# Side-chain changes in a minibinder against a Campylobacter RCK-domain protein

A tyrosine, the first of an adjacent pair at the end of a helix, was the most distinctive residue of the site, offering both an aromatic face and a hydroxyl group. It belonged to the target, an RCK N-terminal domain-containing protein from Campylobacter sputorum.

Target sequence: MQIIGDRLINYEPLTYTKNPSNLHEHIVFDYDEKNIQLALNSNLKFSLIVNDSYEAIMANALGAKFIIIKNENIIHEIQNLATYYLFDSKIAMIVNDKNDILRAIKLRIDAVIYRRAIKNGNF

Starting binder, a helical protein of 89 residues: SSLSEEARDKILRKVRERVDTIADQLRLLGAPPMSRKELKFAALDELEAFYEEPGEQGMANIFSPETERAMFRARLEAIAEVRAELEAQ

Computed backbone of the complex, before any changes:
Amino acid sequence: MQIIGDRLINYEPLTYTKNPSNLHEHIVFDYDEKNIQLALNSNLKFSLIVNDSYEAIMANALGAKFIIIKNENIIHEIQNLATYYLFDSKIAMIVNDKNDILRAIKLRIDAVIYRRAIKNGNF
Amino acid sequence: SSLSEEARDKILRKVRERVDTIADQLRLLGAPPMSRKELKFAALDELEAFYEEPGEQGMANIFSPETERAMFRARLEAIAEVRAELEAQ
């Protein structure tokens, strides 16, 4: 399992935004077609928060680094799609503490992102 | 590079990810540890079983049935190549 934002591991910071811009090296935003188009047109590195399997499939096809899932109920379905289509994008959860890490291990998630690694990220 | 080389690279990446997640689960459950080689065989077995069973999993209709069968055949061939290399070690 990849761990982003551990205190002992160097990581590229992520920035949550509602308006994609080139001011940040790696942006995180909610799945939105207008903002995705802006990120693609500007050749930005981005990750997407997705709410269903359609958004996950599209996020992978559009080159998102991480497919971030907040609703654990859809993780297994999206993990199966990631195997079925051999996603390049990693399925990720946002974590705050050790209990979140243990839960992510039980789910066999590809990556965990500590909230502290995401600037502006009270979402 | 060719489509089979792309499939092989993706399979190798997926095997590494599955090895890491299986190893993490074994440590969490206090189960007997597996060697890295044993974990790679377990990951290959999981992926092979997934692509051999045409289920309704991941039925998004992105590709034609013929294209999907060719993709799965290429992945099964890549798995067989990676398995043979691992057995030779």

Every structure and outcome here reflected a computed picture of the interface, and none came from an experiment. Each variant was built on the incumbent, the best design up to that point, and compared with it. All changes were made in the binder.

## Arg13Leu/Gln25Asp

In the binder's first helix, Arg13 formed a salt bridge with target Asp88. Gln25 hydrogen-bonded to the backbone of target Ile105 and Lys106 and lay against Ile105 and Arg108. Changing them to leucine and aspartate was predicted to impair binding severely. No reliable pose emerged, but leucine could not have kept the salt bridge, and aspartate lacked glutamine's reach and hydrogen-bond donor. Either loss might have mattered.

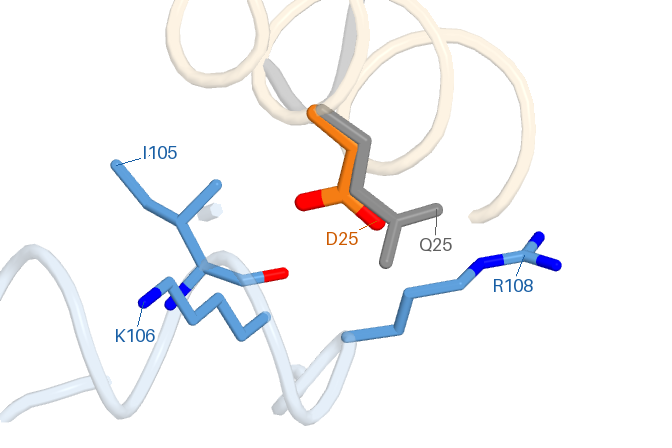
Gln25Asp laid onto the earlier pose, with the old side chain gray, the new one orange, and target Ile105, Lys106 and Arg108 blue. Dashes in these pictures mark polar contacts in a single prediction; the text follows the consensus of the predictions, so the two can differ.

## Arg18Pro

Proline replaced binder Arg18, which hydrogen-bonded to target Thr83 and sat near the like-charged target Arg108. The variant was inferior by the score. The binder shifted, Pro18 made a backbone hydrogen bond with target Met1, and binder Ile11 left target Leu86. Proline lacks the amide hydrogen that a helix needs, so it probably distorted the first helix.

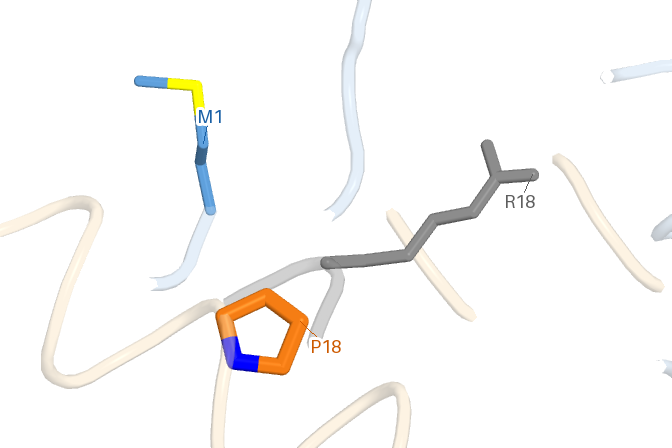
Arg18Pro beside target Met1, with the old binder laid onto the new pose.

## Lys10Asn/Glu68Asp

Both changes shortened a side chain. Binder Lys10 touched target Leu86 and paired with Asp88, while Glu68, in the fourth helix, rested against target Tyr84 and hydrogen-bonded to it. By the score, the result was far inferior. Asn10 kept the leucine contact without the salt bridge, and Asp68 kept the hydrogen bond without the packing. Binder Ile11 and Tyr51 also lost packing, which new hydrogen bonds elsewhere apparently did not offset.

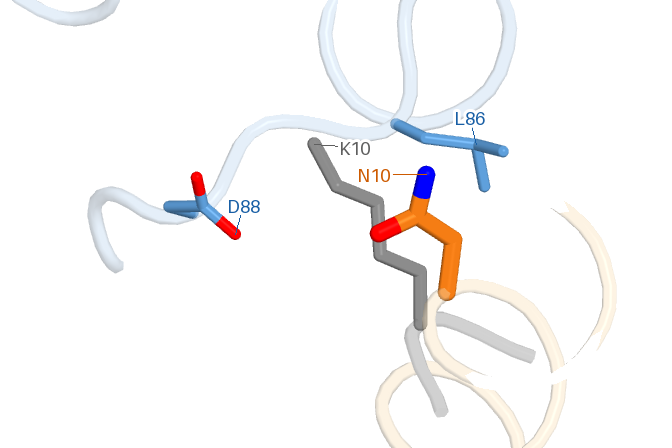
Lys10Asn with target Leu86 and Asp88.

## Arg18Gln/Glu46Asp

Glutamine replaced binder Arg18, the partner of target Thr83, and aspartate replaced Glu46, which reached from the second helix to form a salt bridge with target Arg108. The pair was predicted to impair binding greatly. The binder could not be placed with confidence. A shorter acid might have fallen short of Arg108, although the lost charge at position 18 was also a candidate.

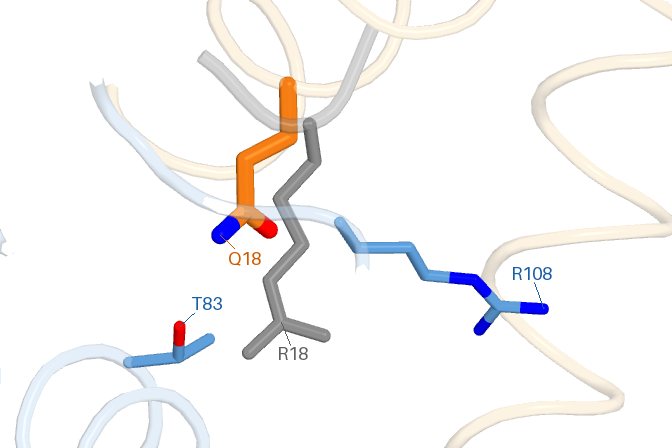
Arg18Gln with target Thr83 and Arg108.

## Tyr51Trp/Gly58Val

This variant enlarged binder Tyr51, which lay on target Thr83 and hydrogen-bonded to its backbone, and Gly58, which grazed target Leu81, Tyr84 and Tyr85 from the third helix. It proved far inferior by the score. Trp51 engaged target Tyr84 and Leu86 instead, Val58 only brushed Leu81, and binder Arg18 lost its bond to Thr83. Added bulk at either position may have disturbed the fit around that threonine.

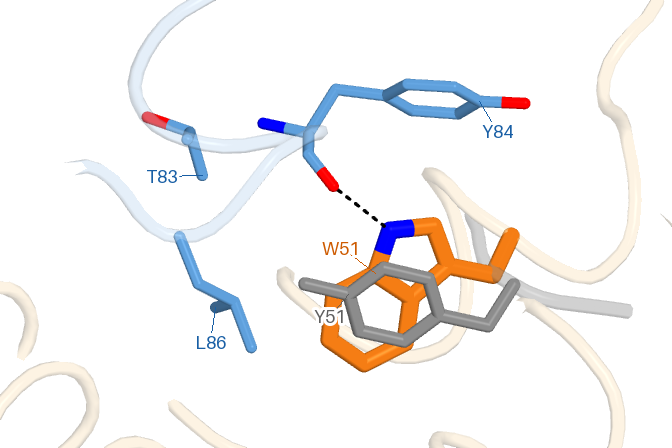
Tyr51Trp with target Thr83, Tyr84 and Leu86.

## Arg18Lys/Gln57Glu

Binder Arg18, bonded to target Thr83, became lysine, and Gln57, in faint contact with target Asn80 and Tyr84, became glutamate. Together the changes were predicted to improve binding, and this variant replaced the starting design as incumbent. Lys18 lost the hydrogen bond and stayed near target Arg108, while Glu57 only skimmed target Asn80 and Leu81. Binder Pro54 settled against Tyr84, which may have helped, but the changed residues' own contacts did not explain the gain.

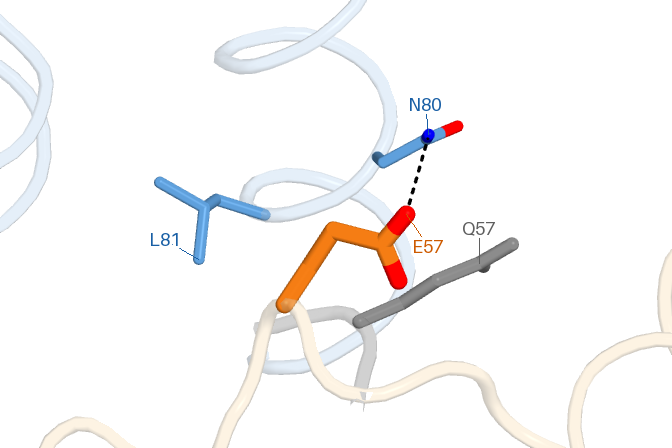
Gln57Glu with target Asn80 and Leu81.

## Glu57Ser

Serine was tried in place of the binder's new Glu57, at the fringe of target Asn80 and Leu81. The score was essentially unchanged, so glutamate stayed. Ser57 lay against target Tyr84, and the tie suggested that a negative charge was not essential here.

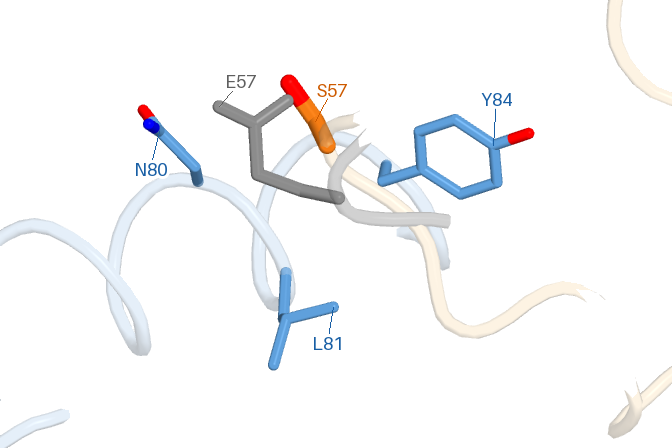
Glu57Ser with target Asn80, Leu81 and Tyr84.

## Ala60Ile

Ala60, in the binder's third helix, scarcely reached target Tyr85 and was enlarged to isoleucine. The variant scored level with the incumbent and was not kept. Ile60 met target Ile57 and made a backbone hydrogen bond to Tyr85, while binder Met59 reached target Asn80 and Leu81. Binder Pro54 left target Tyr84, so gains and losses may have cancelled.

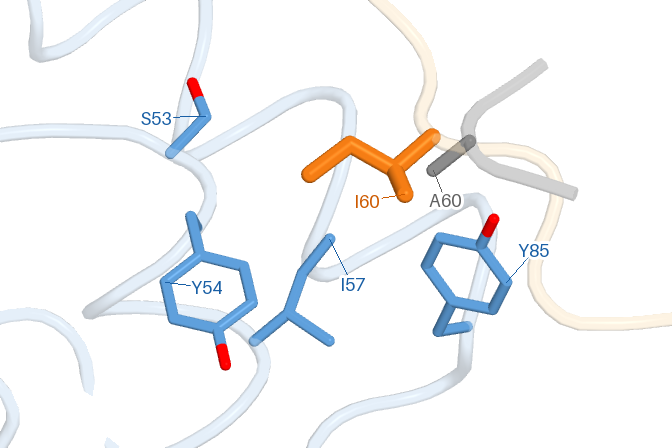
Ala60Ile with target Ser53, Tyr54, Ile57 and Tyr85.

## Asp20Ile/Gly58Leu

Isoleucine replaced binder Asp20, which brushed target Met1, and leucine replaced Gly58, whose backbone now hydrogen-bonded to target Tyr85. These changes were predicted to impair binding. Ile20 remained peripheral, while Leu58 pressed against target Asn80, Leu81 and Tyr84 but lacked the backbone bond. Together with the valine variant, this hinted that glycine allowed a close approach, though neither substitution was tested alone.

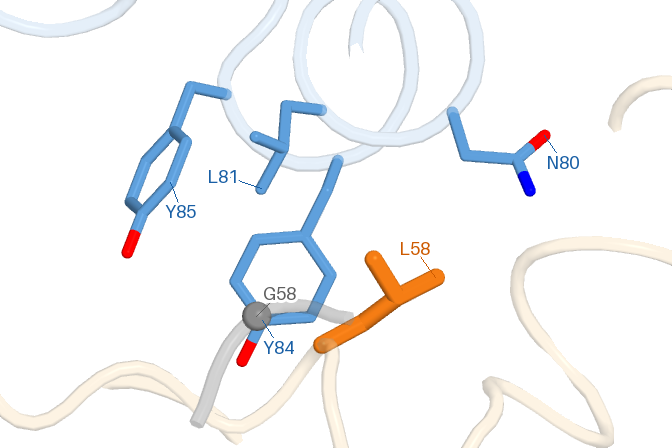
Gly58Leu with target Asn80, Leu81, Tyr84 and Tyr85.

## Lys18Tyr/Glu68Phe

Aromatic rings replaced binder Lys18, near target Arg108, and Glu68, which touched and hydrogen-bonded to target Tyr84. The score placed this variant far below the incumbent. Without a trustworthy pose, the cause remained uncertain. Tyrosine might have crowded position 18, and the phenylalanine side chain could not have kept glutamate's hydrogen bond.

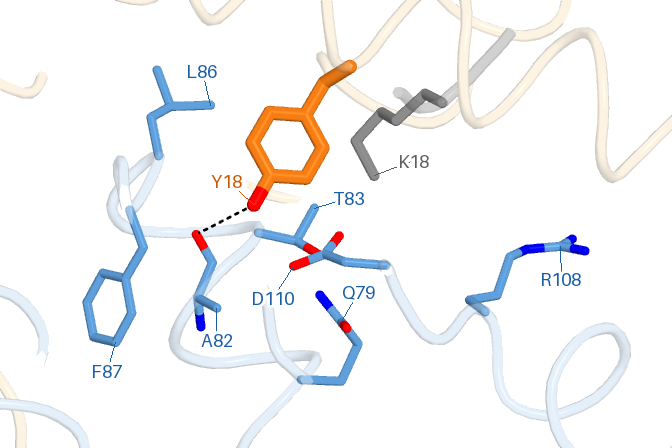
Lys18Tyr amid target residues including Thr83, Leu86, Arg108 and Asp110.

## Thr21Val/Gln25Leu

Two polar residues of the binder's first helix became hydrophobic. Thr21 had hydrogen-bonded to target Arg108, and Gln25 to the backbone of target Ile105 and Lys106. Predicted binding hardly moved, and the incumbent stood. The hydrogen bonds disappeared, but Val21 still lay against Arg108 and Leu25 against Ile105, so nonpolar contact seemed sufficient in this combination.

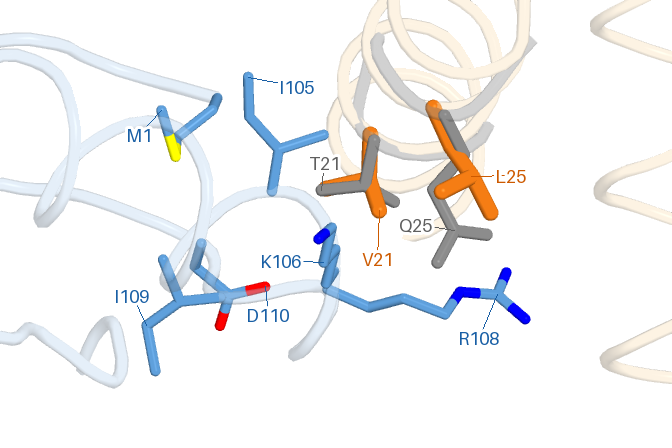
Thr21Val/Gln25Leu with target residues including Met1, Ile105, Lys106 and Arg108.

## Glu17Asp/Phe50Ile

Binder Glu17, close to the like-charged target Asp110, was shortened to aspartate. Phe50, which covered target Asn80, Thr83 and Tyr84, became isoleucine. The variant was comparable by the score and was set aside. Asp17 had no stable partner, and Ile50 retained Thr83 and Tyr84. Binder Lys14 took over the pairing with target Asp88 from Lys10 and Arg13. Reduced repulsion may have balanced reduced packing.

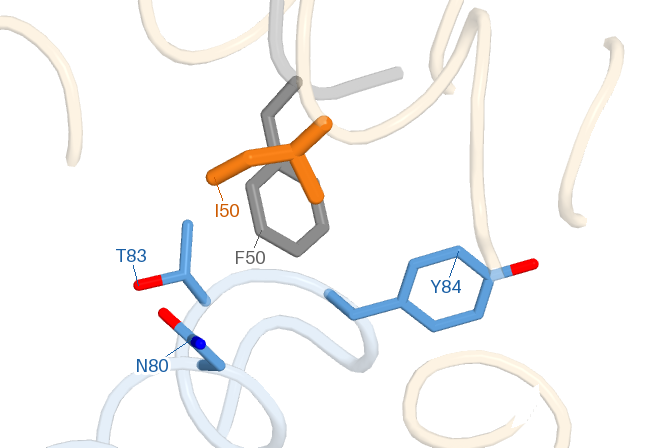
Phe50Ile with target Asn80, Thr83 and Tyr84.

## Asp20Gln/Phe50Tyr

Glutamine replaced binder Asp20, at the edge of target Met1, and tyrosine replaced Phe50 over target Asn80, Thr83 and Tyr84. The changes were predicted to leave binding about the same, and neither was adopted. Gln20 stayed marginal, whereas Tyr50 preserved the ring's contacts and added hydrogen bonding to Asn80. Such bonding may only have repaid the cost of taking the hydroxyl out of water.

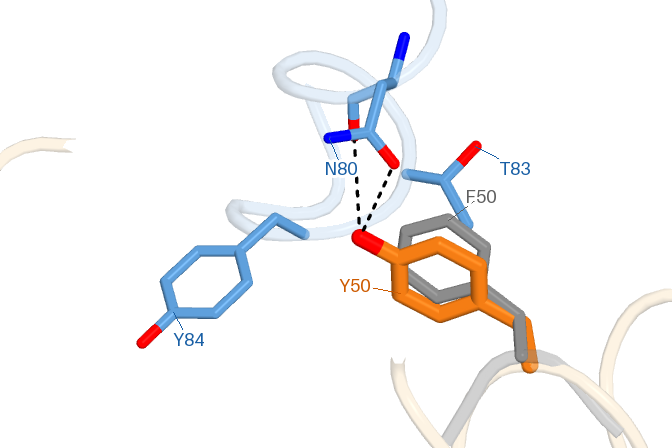
Phe50Tyr with target Asn80, Thr83 and Tyr84.

## Glu46Arg/Leu47Met

Binder Glu46, the salt-bridge partner of target Arg108, became arginine, and Leu47, which grazed target Thr83, became methionine. This combination was predicted to impair binding sharply, and it yielded no dependable pose. Repulsion between the two arginines was a likely cause. Both variants that altered Glu46 had now fared very poorly, although each carried a second change.

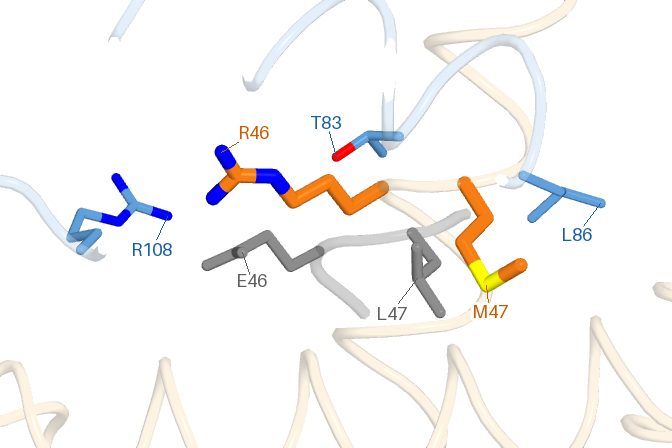
Glu46Arg/Leu47Met with target Thr83, Leu86 and Arg108.

## Arg75His

Histidine replaced Arg75 of the binder's fourth helix, which hydrogen-bonded to the backbone of target Tyr84 and leaned on Leu86. The variant was neither superior nor inferior by the score, so arginine remained. His75 kept only the leucine contact. Elsewhere, binder Lys18 engaged target Thr83 and Asp110, perhaps compensating for the missing bond.

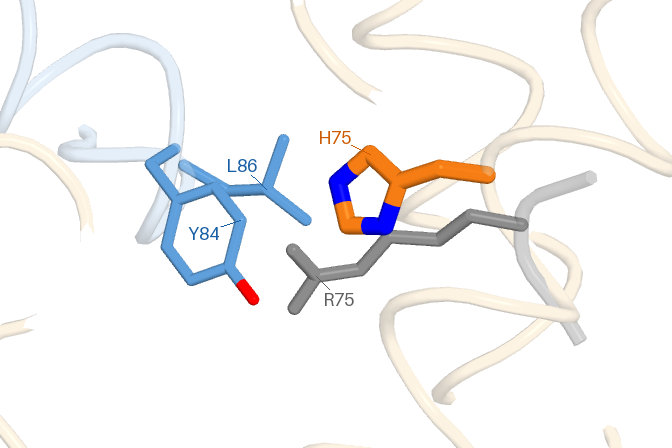
Arg75His with target Tyr84 and Leu86, the old binder laid onto the new pose.

## Gln25Leu/Phe50Leu

Leucines replaced binder Gln25, bonded to the backbone of target Ile105 and Lys106, and Phe50, spread over target Asn80, Thr83 and Tyr84. The outcome was far inferior by the score. Leu25 hardly reached target Ile105 and Arg108, Leu50 lost Asn80, and binder Tyr51 moved its packing from Thr83 to Tyr84. Leu25 had been tolerated alongside Val21, and Ile50 alongside Asp17, so neither original residue was indispensable. Weakening both patches at once, or leucine's particular shape at position 50, might have been responsible.

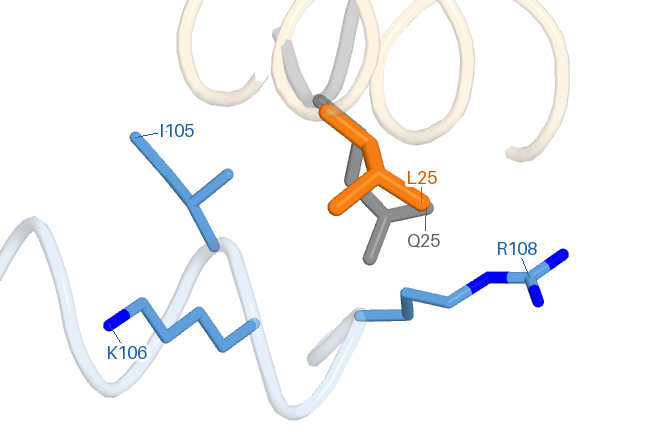
Gln25Leu with target Ile105, Lys106 and Arg108.

## Leu29Glu/Ile62Leu

Binder Leu29, which had no lasting target contact, became glutamate. Ile62, in a binder loop against target Ile57 and Tyr85, became leucine. The variant was superior by the score and became the incumbent. Glu29 still lacked a steady partner and Leu62 kept the same neighbours, while binder Glu68 gained a hydrogen bond to Tyr85. A better-seated loop, or distant attraction to target Lys106 and Arg108, might have contributed, but the contacts did not settle the question.

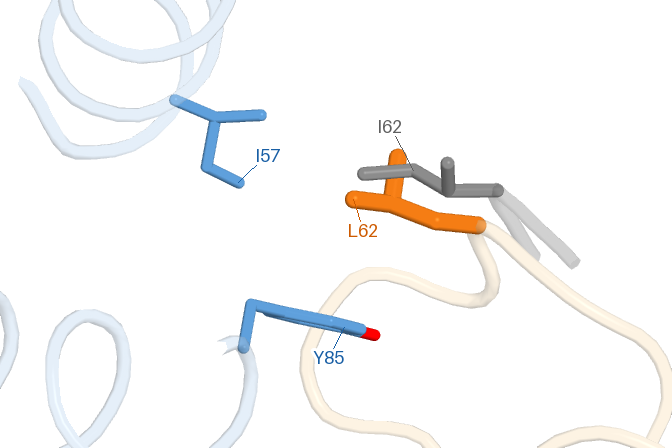
Ile62Leu with target Ile57 and Tyr85.

## Thr21Asn

Asparagine replaced binder Thr21, which rested on target Arg108 and hydrogen-bonded to it. This single change was predicted to improve binding greatly and was carried forward. Asn21 bonded instead to the backbone of target Met1. Binder Lys18 now lay on target Thr83 and bonded to the Arg108 backbone, while binder Glu17 exchanged its proximity to target Asp110 for a salt bridge with Lys90. The longer amide probably let the first helix settle among better-matched partners, outweighing the lost bridge between binder Arg13 and target Asp88.

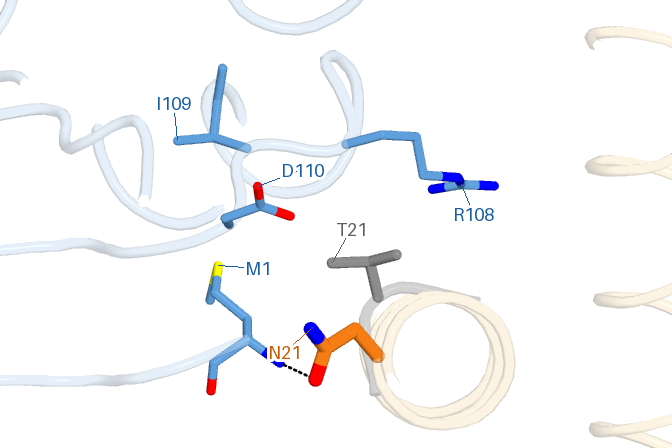
Thr21Asn with target Met1, Arg108, Ile109 and Asp110.

## Leu62Arg

Binder Leu62, which nestled against target Ile57 and Tyr85 and made a backbone hydrogen bond to the latter, became arginine. The change was predicted to impair binding severely. Arg62 touched the same residues, but the backbone bond vanished, as did the bridge from binder Glu17 to target Lys90. A charged group was probably costly on this largely nonpolar patch, which had accepted both isoleucine and leucine.

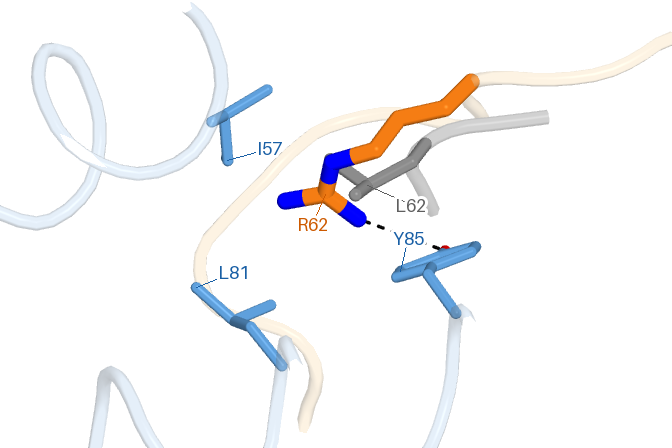
Leu62Arg with target Ile57, Leu81 and Tyr85.

## The final design and what the target wanted

The best design overall was Arg18Lys/Thr21Asn/Leu29Glu/Gln57Glu/Ile62Leu. It was far superior to the start by the score, and its interface was predicted with confidence.

Final sequence: SSLSEEARDKILRKVREKVDNIADQLRLEGAPPMSRKELKFAALDELEAFYEEPGEEGMANLFSPETERAMFRARLEAIAEVRAELEAQ

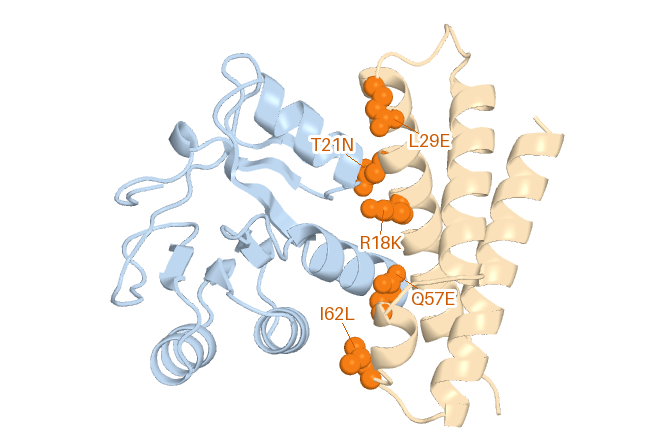
The final complex, with the target pale blue, the binder pale orange, and side chains that differed from the start as orange spheres.

Along the binder's first helix, the predictions favored well-placed polar groups. The clearest case was asparagine at 21, reaching the backbone of target Met1. In the final model, binder Lys10, Glu17 and Lys18 paired with target Asp88, Lys90 and Asp110, respectively. Glutamates at binder positions 29 and 46 both met target Arg108, while Gln25 lay against target Ile105 and bonded to the Ile109 backbone.

Around target Thr83 to Leu86, the predictions favored nonpolar packing edged with hydrogen bonds. The binder supplied aromatic rings at 50, 51 and 63, aliphatic side chains at 11 and 62, and Glu68 and Arg75 as partners for the target's tyrosine pair. Binder positions 50, 57, 60 and 75 allowed some variation, though extra contacts there brought no clear gain.

The changes most clearly disfavored in the binder were proline at 18 and arginine at 62. Paired changes argued, less directly, against shortening or replacing the glutamates at 46 and 68, removing the positive charge at 18, enlarging Tyr51 or Gly58, and placing leucines at 25 and 50 together.